# Side-chain changes in a minibinder against UDP-N-acetylglucosamine 1-carboxyvinyltransferase

A phenylalanine near the start of the target chain was the only aromatic residue in a site made of strands, helices and loops. The target was UDP-N-acetylglucosamine 1-carboxyvinyltransferase, an enzyme of bacterial cell wall synthesis, and the binder was a 64-residue miniprotein.

The target sequence, possibly a single domain: MDLFEIQGGRRLRGEVAISGAKNAALPIMASCLLAEGPSRIRGIPDLADVNHLIGLLVELGMDIRREPDAMVLEVVDESNSHARYDLVRKMRASVCVLGPLLAKRGQARVAMPGGCAIGPRPIDIHLRGLEALGGQIGLSEGDVVARAKRLRGAEIFLGGAFGSSVTATANVMMAAVLAEGSTLIE

The starting binder: NDDDYALVLRYRSGGREAVVRAPEELADPLAVARMIRAAMLAGESSELAFEELRRLAREVEAAQ

The two are predicted to dock like this:
Amino acid sequence: MDLFEIQGGRRLRGEVAISGAKNAALPIMASCLLAEGPSRIRGIPDLADVNHLIGLLVELGMDIRREPDAMVLEVVDESNSHARYDLVRKMRASVCVLGPLLAKRGQARVAMPGGCAIGPRPIDIHLRGLEALGGQIGLSEGDVVARAKRLRGAEIFLGGAFGSSVTATANVMMAAVLAEGSTLIE
Amino acid sequence: NDDDYALVLRYRSGGREAVVRAPEELADPLAVARMIRAAMLAGESSELAFEELRRLAREVEAAQ
């Protein structure tokens, strides 16, 4: 059984260059919400999903610019933590903003993508993990509404995380980076 | 021991372990991005996740 343990709770500062973001580009772009100051990422492909996520992150208060060999992302306004349906509906990776918004800003509102009529919804795994860290999570008018004053490390079982819940693990890990103490993710 | 570091990541699979310990000056968005990449790789193969994390650990140690 795979196990991640994160000890965090410190603010992330500084400018760093990241390369080789190919298969993880979307969650890594979302993780820039955690940082104070600019983040520089190389190797981000020019894909529709990347462009959709740029639009969402700009709405969430990021200044994003492309340089010849990098994307530079910096949060300049934290006043809006609502990921609107129009921005979320075409890209499931948009859910990855929930963890970093909750951990960094103490609040998030993320529209729910369309769900399966039968069986558990993939987003429920994300919510279970963030609740374990101390997030107060509810549903309002089809949106996930989350609040937290301070996240705290916890032992979290995400069940089915291997192969089908990788993005839930990433989301919870991003929140755990700013949570007090140690987080164990199974 | 781990309390001396700003960010500590452990990954365990099959009785093996990889650990990255970053002091405050190296606990930055790069470390978070590499953690995320390792988590995505673990969905494919634990060997790929170990390779990523061991490489990160060596880079952090060399920078200290």

Every structure here, and every gain, loss or tie, was computed rather than measured. Each step introduced one or more mutations into the incumbent, the best design up to that point.

## Step 1: A39V

Ala39, in the binder's first helix, rested against the target's Phe4 and Met173. With valine in its place, predicted affinity rose sharply, and the variant became the incumbent.

Val39 kept those partners and also reached the target's Thr169 and Ala170. Its branched, nonpolar side chain probably filled space that alanine had left empty between a strand and a helix of the target.

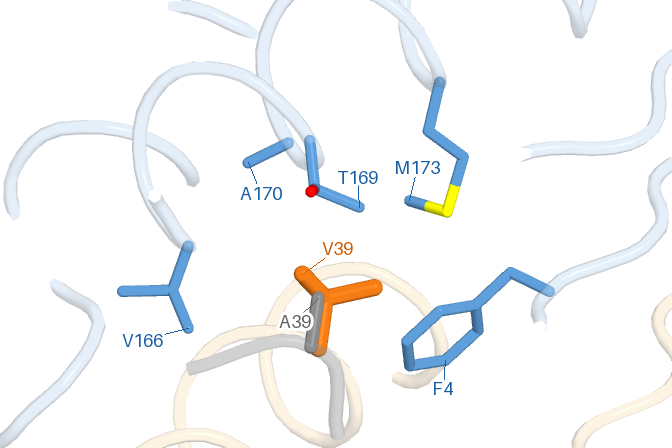
A39V, with the old side chain in gray, the new one in orange, and target residues Phe4, Val166, Thr169, Ala170 and Met173 in blue. In every panel, a dashed line is a polar contact in that particular model; the text counts only contacts that most of the models share.

## Step 2: L30G

Early in the same binder helix, Leu30 lay against the target's Val16 and Ile18. Removing its side chain was expected to help, and the mutation was carried forward.

Gly30 only grazed those residues, while binder Ala33 gained contact with target Ile18 and binder Arg34 lost it. The helix may have settled better without leucine's bulk, although the contacts did not clearly explain the gain.

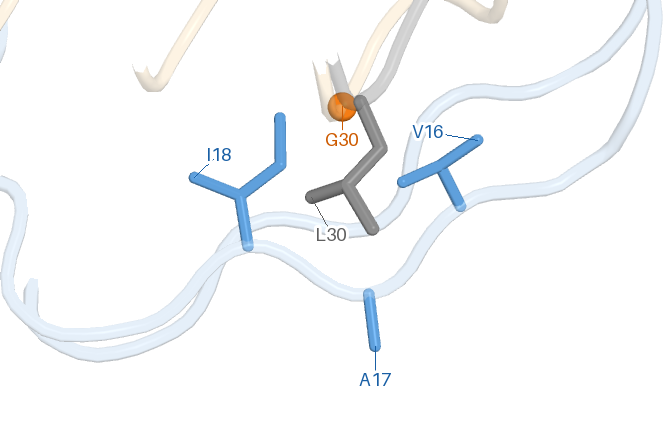
L30G beside target residues Val16, Ala17 and Ile18.

## Step 3: D3S, D28T, P29L and V39I

In the binder's loops, Asp3 brushed target Gln7 and Asp28 leaned on target Val16. In its helix, Pro29 met the target's Leu12, Val16 and Ala35, and Val39 occupied the pocket beside target Phe4. Predicted affinity was higher with the four mutations, and all passed into the incumbent.

Leu29 nestled against the target's Ser31, Cys32 and Ala35 and formed a backbone hydrogen bond with target Arg13, as did binder Glu25. Ile39 extended to target Val166, whereas Ser3 and Thr28 made only glancing contact. Fuller nonpolar packing and a better anchored loop were plausible causes, but no single mutation could take the credit.

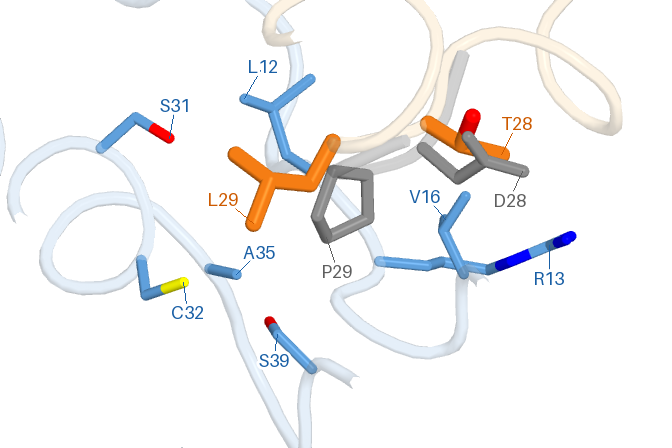
P29L and D28T among target residues Leu12, Arg13, Val16, Ser31, Cys32 and Ala35.

## Step 4: L9R

Leu9, on the binder's first strand, sat against target Ile6. Arginine here made predicted affinity fall steeply, and the incumbent stayed.

Arg9 formed a salt bridge and a backbone hydrogen bond with target Glu5 and touched Gln7, but no longer packed against Ile6. Backbone hydrogen bonds from the binder's loops to target Gln7 and Arg13 also disappeared. The new charge pair apparently could not repay the lost nonpolar contact and loosened loops.

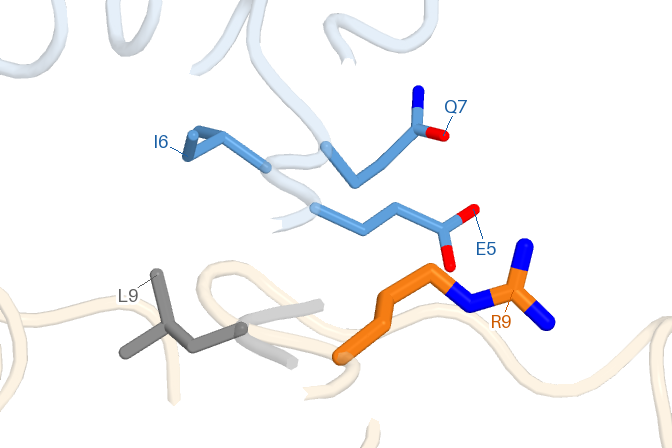
L9R next to target residues Glu5, Ile6 and Gln7.

## Step 5: G14K

Gly14 lay in a binder loop, in marginal contact with target Met1. Predicted affinity was essentially unchanged with lysine, which was not kept.

Lys14 was just as peripheral, so its charge presumably found no useful partner.

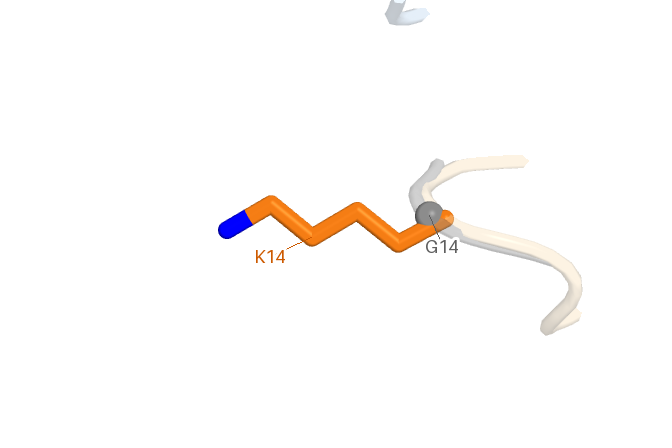
G14K, with no target residue near enough to be drawn.

## Step 6: S3D, A6P, I39V and M40E

Binder Ser3 skimmed target Gln7, and Ala6, on the first strand, skimmed the target's Gln7, Gly8 and Arg10. In the binder helix, Ile39 filled its pocket and Met40 lay on target Ala24 and Val166. Together the mutations were expected to hurt, and none was retained.

Asp3 stayed marginal, Pro6 pressed on target Arg10, and Val39 lacked isoleucine's contact with target Ala170. Glu40 hydrogen-bonded to the backbone of target Asn23 but left Val166. Thinner packing and a charge beside a nonpolar patch may both have contributed, as may proline's poor fit to strands.

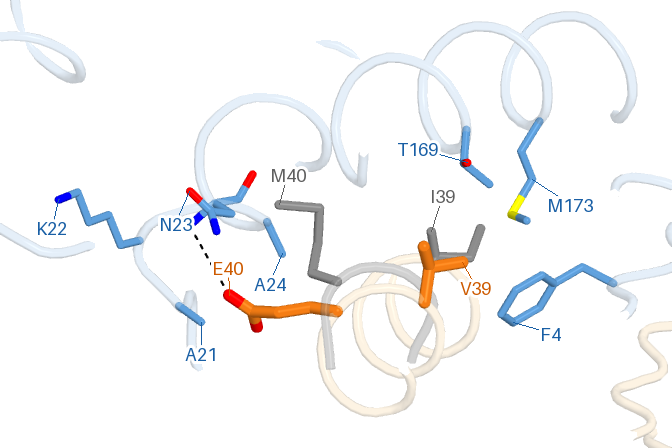
I39V and M40E with target residues Phe4, Asn23, Ala24, Thr169 and Met173.

## Step 7: S3N

Ser3, near the binder's amino terminus, scarcely reached target Gln7. Asparagine left predicted affinity about level, so serine remained.

Asn3 was similarly detached, and a backbone hydrogen bond from binder Tyr5 to target Gln7 vanished without evident cost. This position seemed to contribute little.

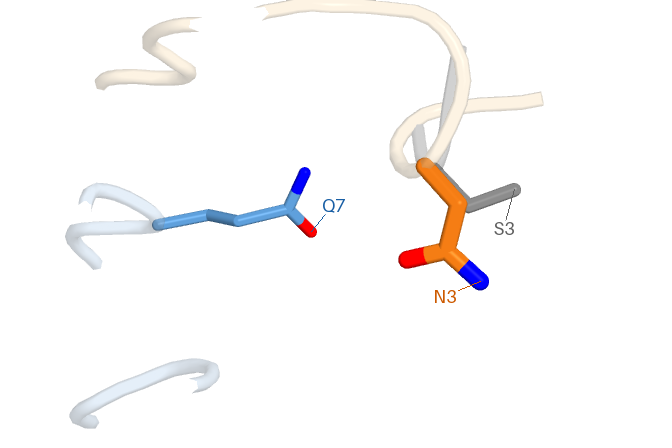
S3N near target residue Gln7.

## Step 8: A6M

The binder's Ala6 sat at the fringe of the target's Gln7, Gly8 and Arg10. Predicted affinity was lower with methionine, and the mutation was dropped.

Met6 lay against target Arg10, but that arginine lost its salt bridge to binder Glu24. The longer side chain probably disrupted an interaction worth more than the one it added.

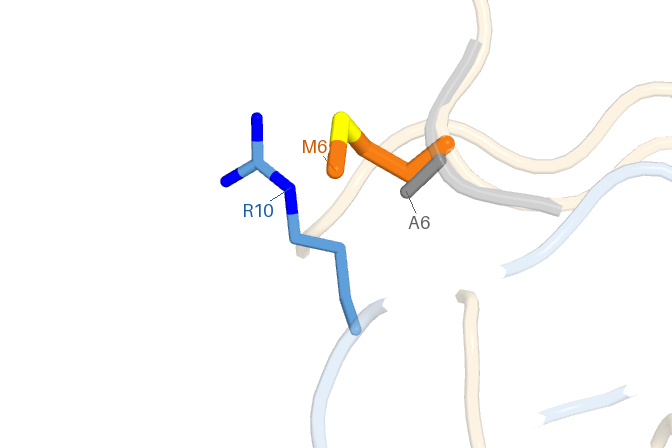
A6M beside target residue Arg10.

## Step 9: Y11I, L29W, A33V and I39F

On the binder strand, Tyr11 hydrogen-bonded to target Asp2 and rested on Phe4. Along the binder helix, Leu29 met target Ser31, Cys32 and Ala35, Ala33 met target Ile18 and Ile28, and Ile39 sat in its pocket. Predicted affinity fell a long way, leaving the incumbent in place.

Ile11 touched target Met1 and Phe4 but could not bond to Asp2. Trp29 spread across more of the target and hydrogen-bonded to its Ser39, Val33 added target Val16, and Phe39 lost target Ala170. Three enlarged side chains may have crowded the helix face, though that could not be separated from the loss of tyrosine.

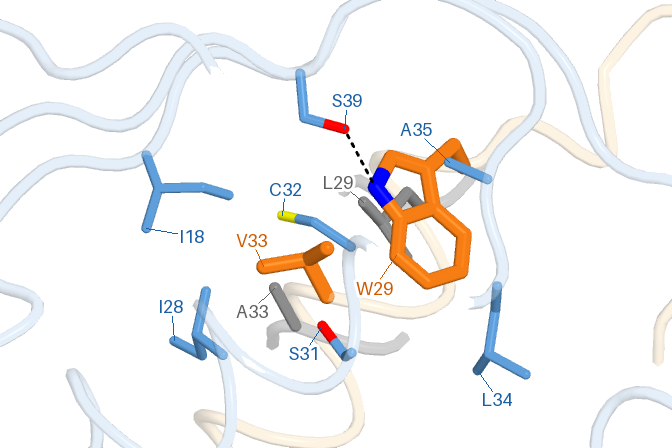
L29W and A33V among target residues Ile18, Ile28, Ser31, Cys32, Leu34, Ala35 and Ser39.

## Step 10: T28W

Thr28, in the loop just before the binder helix, lightly touched target Leu12, Arg13 and Val16. Tryptophan was expected to hurt and was not adopted.

Trp28 leaned on target Arg13, while binder Glu25 lost its backbone hydrogen bond to that residue. As in step 8, added bulk seemed to displace a useful polar interaction.

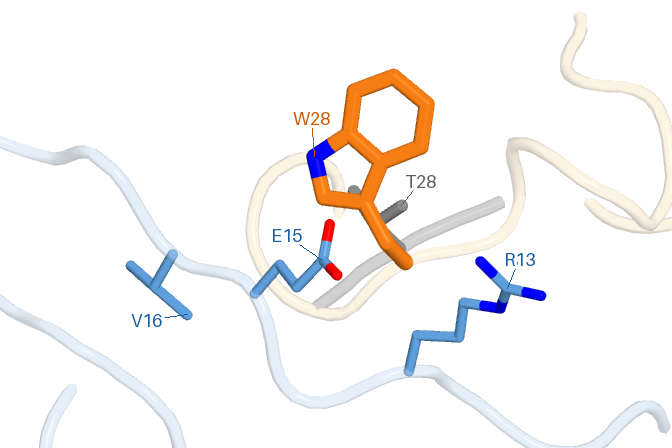
T28W with target residues Arg13, Glu15 and Val16.

## Step 11: R10V, A27I, I36M and E44F

The binder's own Arg10 held target Glu5 through both backbone pairing and a salt bridge, and its Ile36 lay among target Pro27, Ile28, Met173 and Met174. Binder Ala27 hovered by the target loop from Arg11 to Arg13, and binder Glu44 by target Asn23. The combination had much lower predicted affinity and was set aside.

Val10 preserved the backbone pairing but not the salt bridge. Met36 kept isoleucine's partners, Ile27 remained peripheral, and Phe44 found no stable contact. The missing charge pair was a plausible cause, as was a more flexible side chain at position 36, but neither was tested alone.

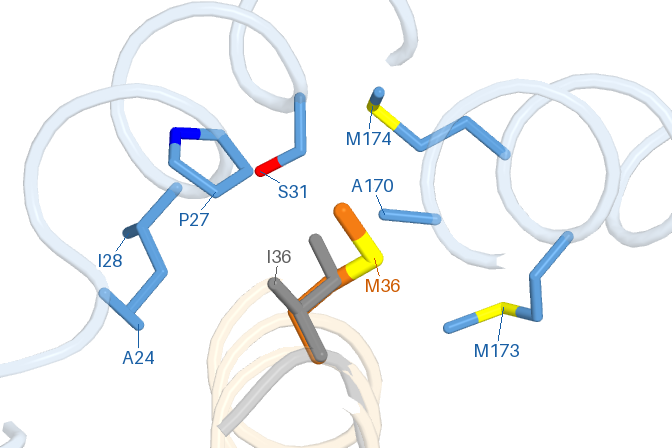
I36M surrounded by target residues Pro27, Ile28, Ser31, Ala170, Met173 and Met174.

## Step 12: V8A, S13F, V32A and A33G

On the binder strand, Val8 paired with target Gln7 and Ser13 hydrogen-bonded to target Asp2. On the helix, Val32 touched target Leu12, Met173 and Val177, and Ala33 touched target Ile18 and Ile28. This set was expected to hurt badly, and the incumbent stood.

The variant could not be placed reliably on the target, so its contacts were unknown. Trimming three nonpolar side chains while removing a hydroxyl may have weakened strand and helix contacts together.

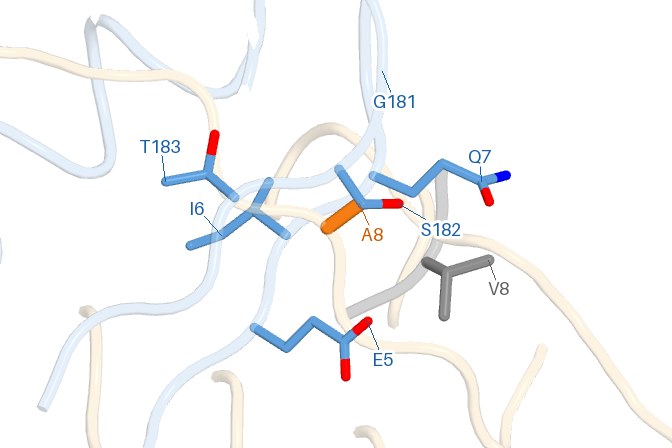
V8A, with the variant laid onto the earlier design's pose, near target residues Glu5, Ile6 and Gln7.

## Step 13: A6E, Y11R, S13D and I36R

Binder Ala6 bordered target Arg10, binder Tyr11 and Ser13 both bonded to target Asp2, and binder Ile36 sat between target helices. Predicted affinity fell drastically, and all four mutations were discarded.

No dependable bound arrangement emerged. Arg36 would have brought charge into a nonpolar groove, and Asp13 could have repelled target Asp2, but both explanations were chemical inference only.

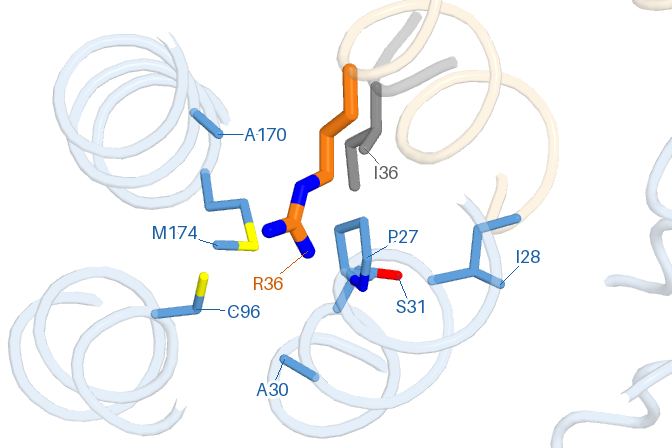
I36R with target residues Pro27, Ile28, Ala30, Ser31, Ala170 and Met174.

## Step 14: E24D

From a binder loop, Glu24 formed a salt bridge with target Arg10. Predicted affinity fell with aspartate, so glutamate stayed.

Asp24 had no lasting contact with the target, and interactions shifted elsewhere, including the loss of backbone hydrogen bonds to target Gln7. The charge was the same, but a side chain one methylene shorter probably could not span the gap.

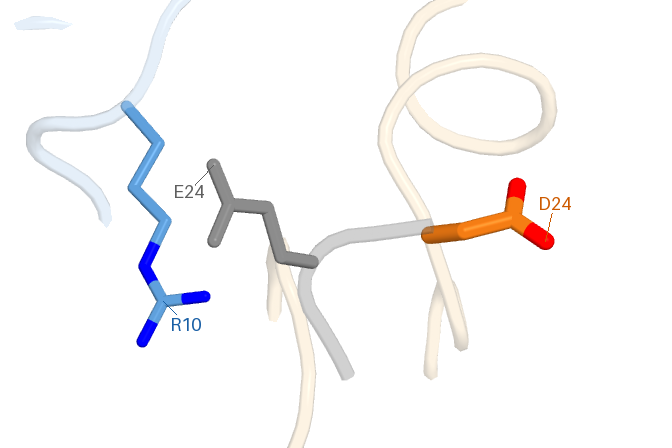
E24D and target residue Arg10.

## Step 15: A42R

Ala42, late in the binder helix, made faint contact with target Asp2 and Phe4. Arginine was expected neither to help nor to hurt, and it was not carried forward.

Arg42 lay against both residues and formed a salt bridge with Asp2. The cost of ordering a long side chain and stripping away its water may have cancelled the benefit.

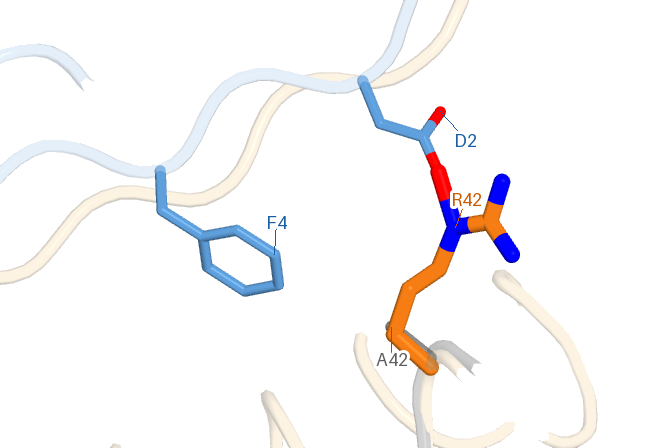
A42R beside target residues Asp2 and Phe4.

## Step 16: D2Y, L7Q, Y11N and M40A

The binder's Asp2 made a backbone hydrogen bond to target Gln7, and its Leu7 skirted target Ile6, Gln7 and Val177. Binder Tyr11 engaged target Asp2 and Phe4, while binder Met40 covered target Ala24 and Val166. Predicted affinity was far lower, and the variant was rejected.

Its position on the target was too uncertain to assign contacts. Losing the tyrosine ring and the methionine's packing could have been responsible, though the other mutations could not be excluded.

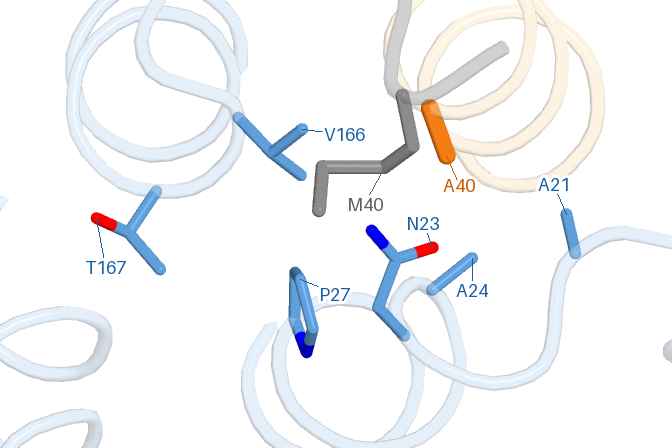
M40A with target residues Asn23, Ala24, Pro27 and Val166.

## Step 17: M40F

Met40 of the binder helix rested on target Ala24 and Val166. With phenylalanine, predicted affinity held roughly steady, and the incumbent was retained.

Phe40 added the target's Asn23 and Pro27, while neighbouring binder Ile39 lost target Ala170. The patch apparently accepted either large nonpolar side chain.

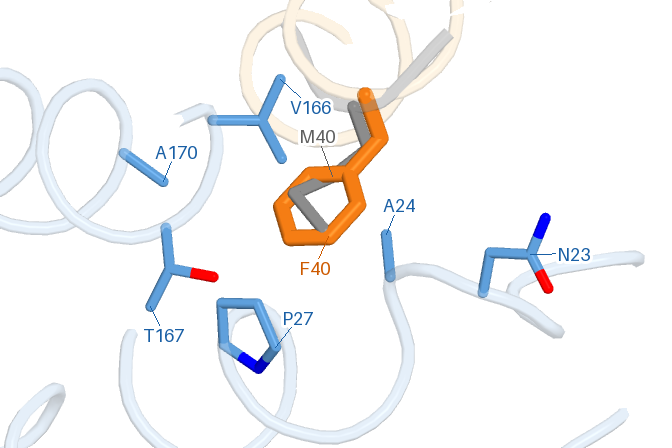
M40F among target residues Asn23, Ala24, Pro27, Val166, Thr167 and Ala170.

## The best design and what the predictions favored

The best design was the incumbent from step 3, with far higher predicted affinity than the start. It differed from the start by D3S, D28T, P29L, L30G and A39I.

Its sequence: NDSDYALVLRYRSGGREAVVRAPEELATLGAVARMIRAIMLAGESSELAFEELRRLAREVEAAQ

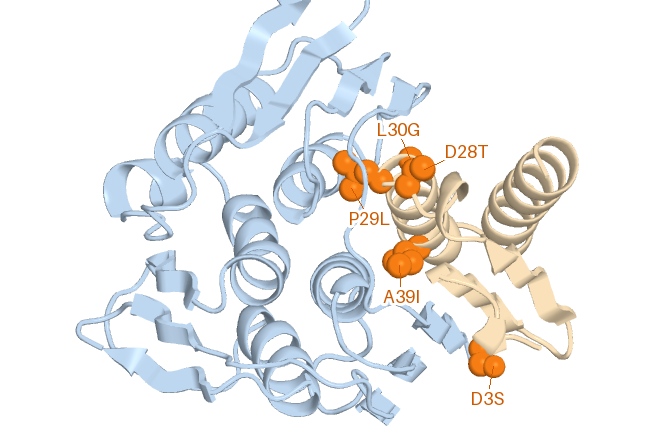
The whole final complex, with the target in pale blue, the binder in pale orange, and side chains that differ from the start as orange spheres.

The predictions favored a binder strand paired with the target's Leu3 to Gln7 through the backbones of binder Val8, Arg10 and Arg12. Along that binder strand, nonpolar Leu9 was strongly preferred to arginine. Binder Arg10 complemented target Glu5, and binder Tyr11 and Ser13 offered hydroxyls to target Asp2, although these three were changed only in groups. In the binder loop, position 24 favored an acid with glutamate's reach.

On the binder helix, the predictions favored a nonpolar face of Leu29, Val32, Ala33, Met35, Ile36, Ile39 and Met40. The clearest gain came from a branched aliphatic side chain at position 39, while glycine outperformed leucine at 30 and either methionine or phenylalanine suited 40. They argued against bulk at binder positions 6 and 28 and, less directly, against charging the helix face or resizing several of its side chains by much at once. Extra contacts brought no predicted benefit when they cost the binder its links to the target's Arg10 or Arg13.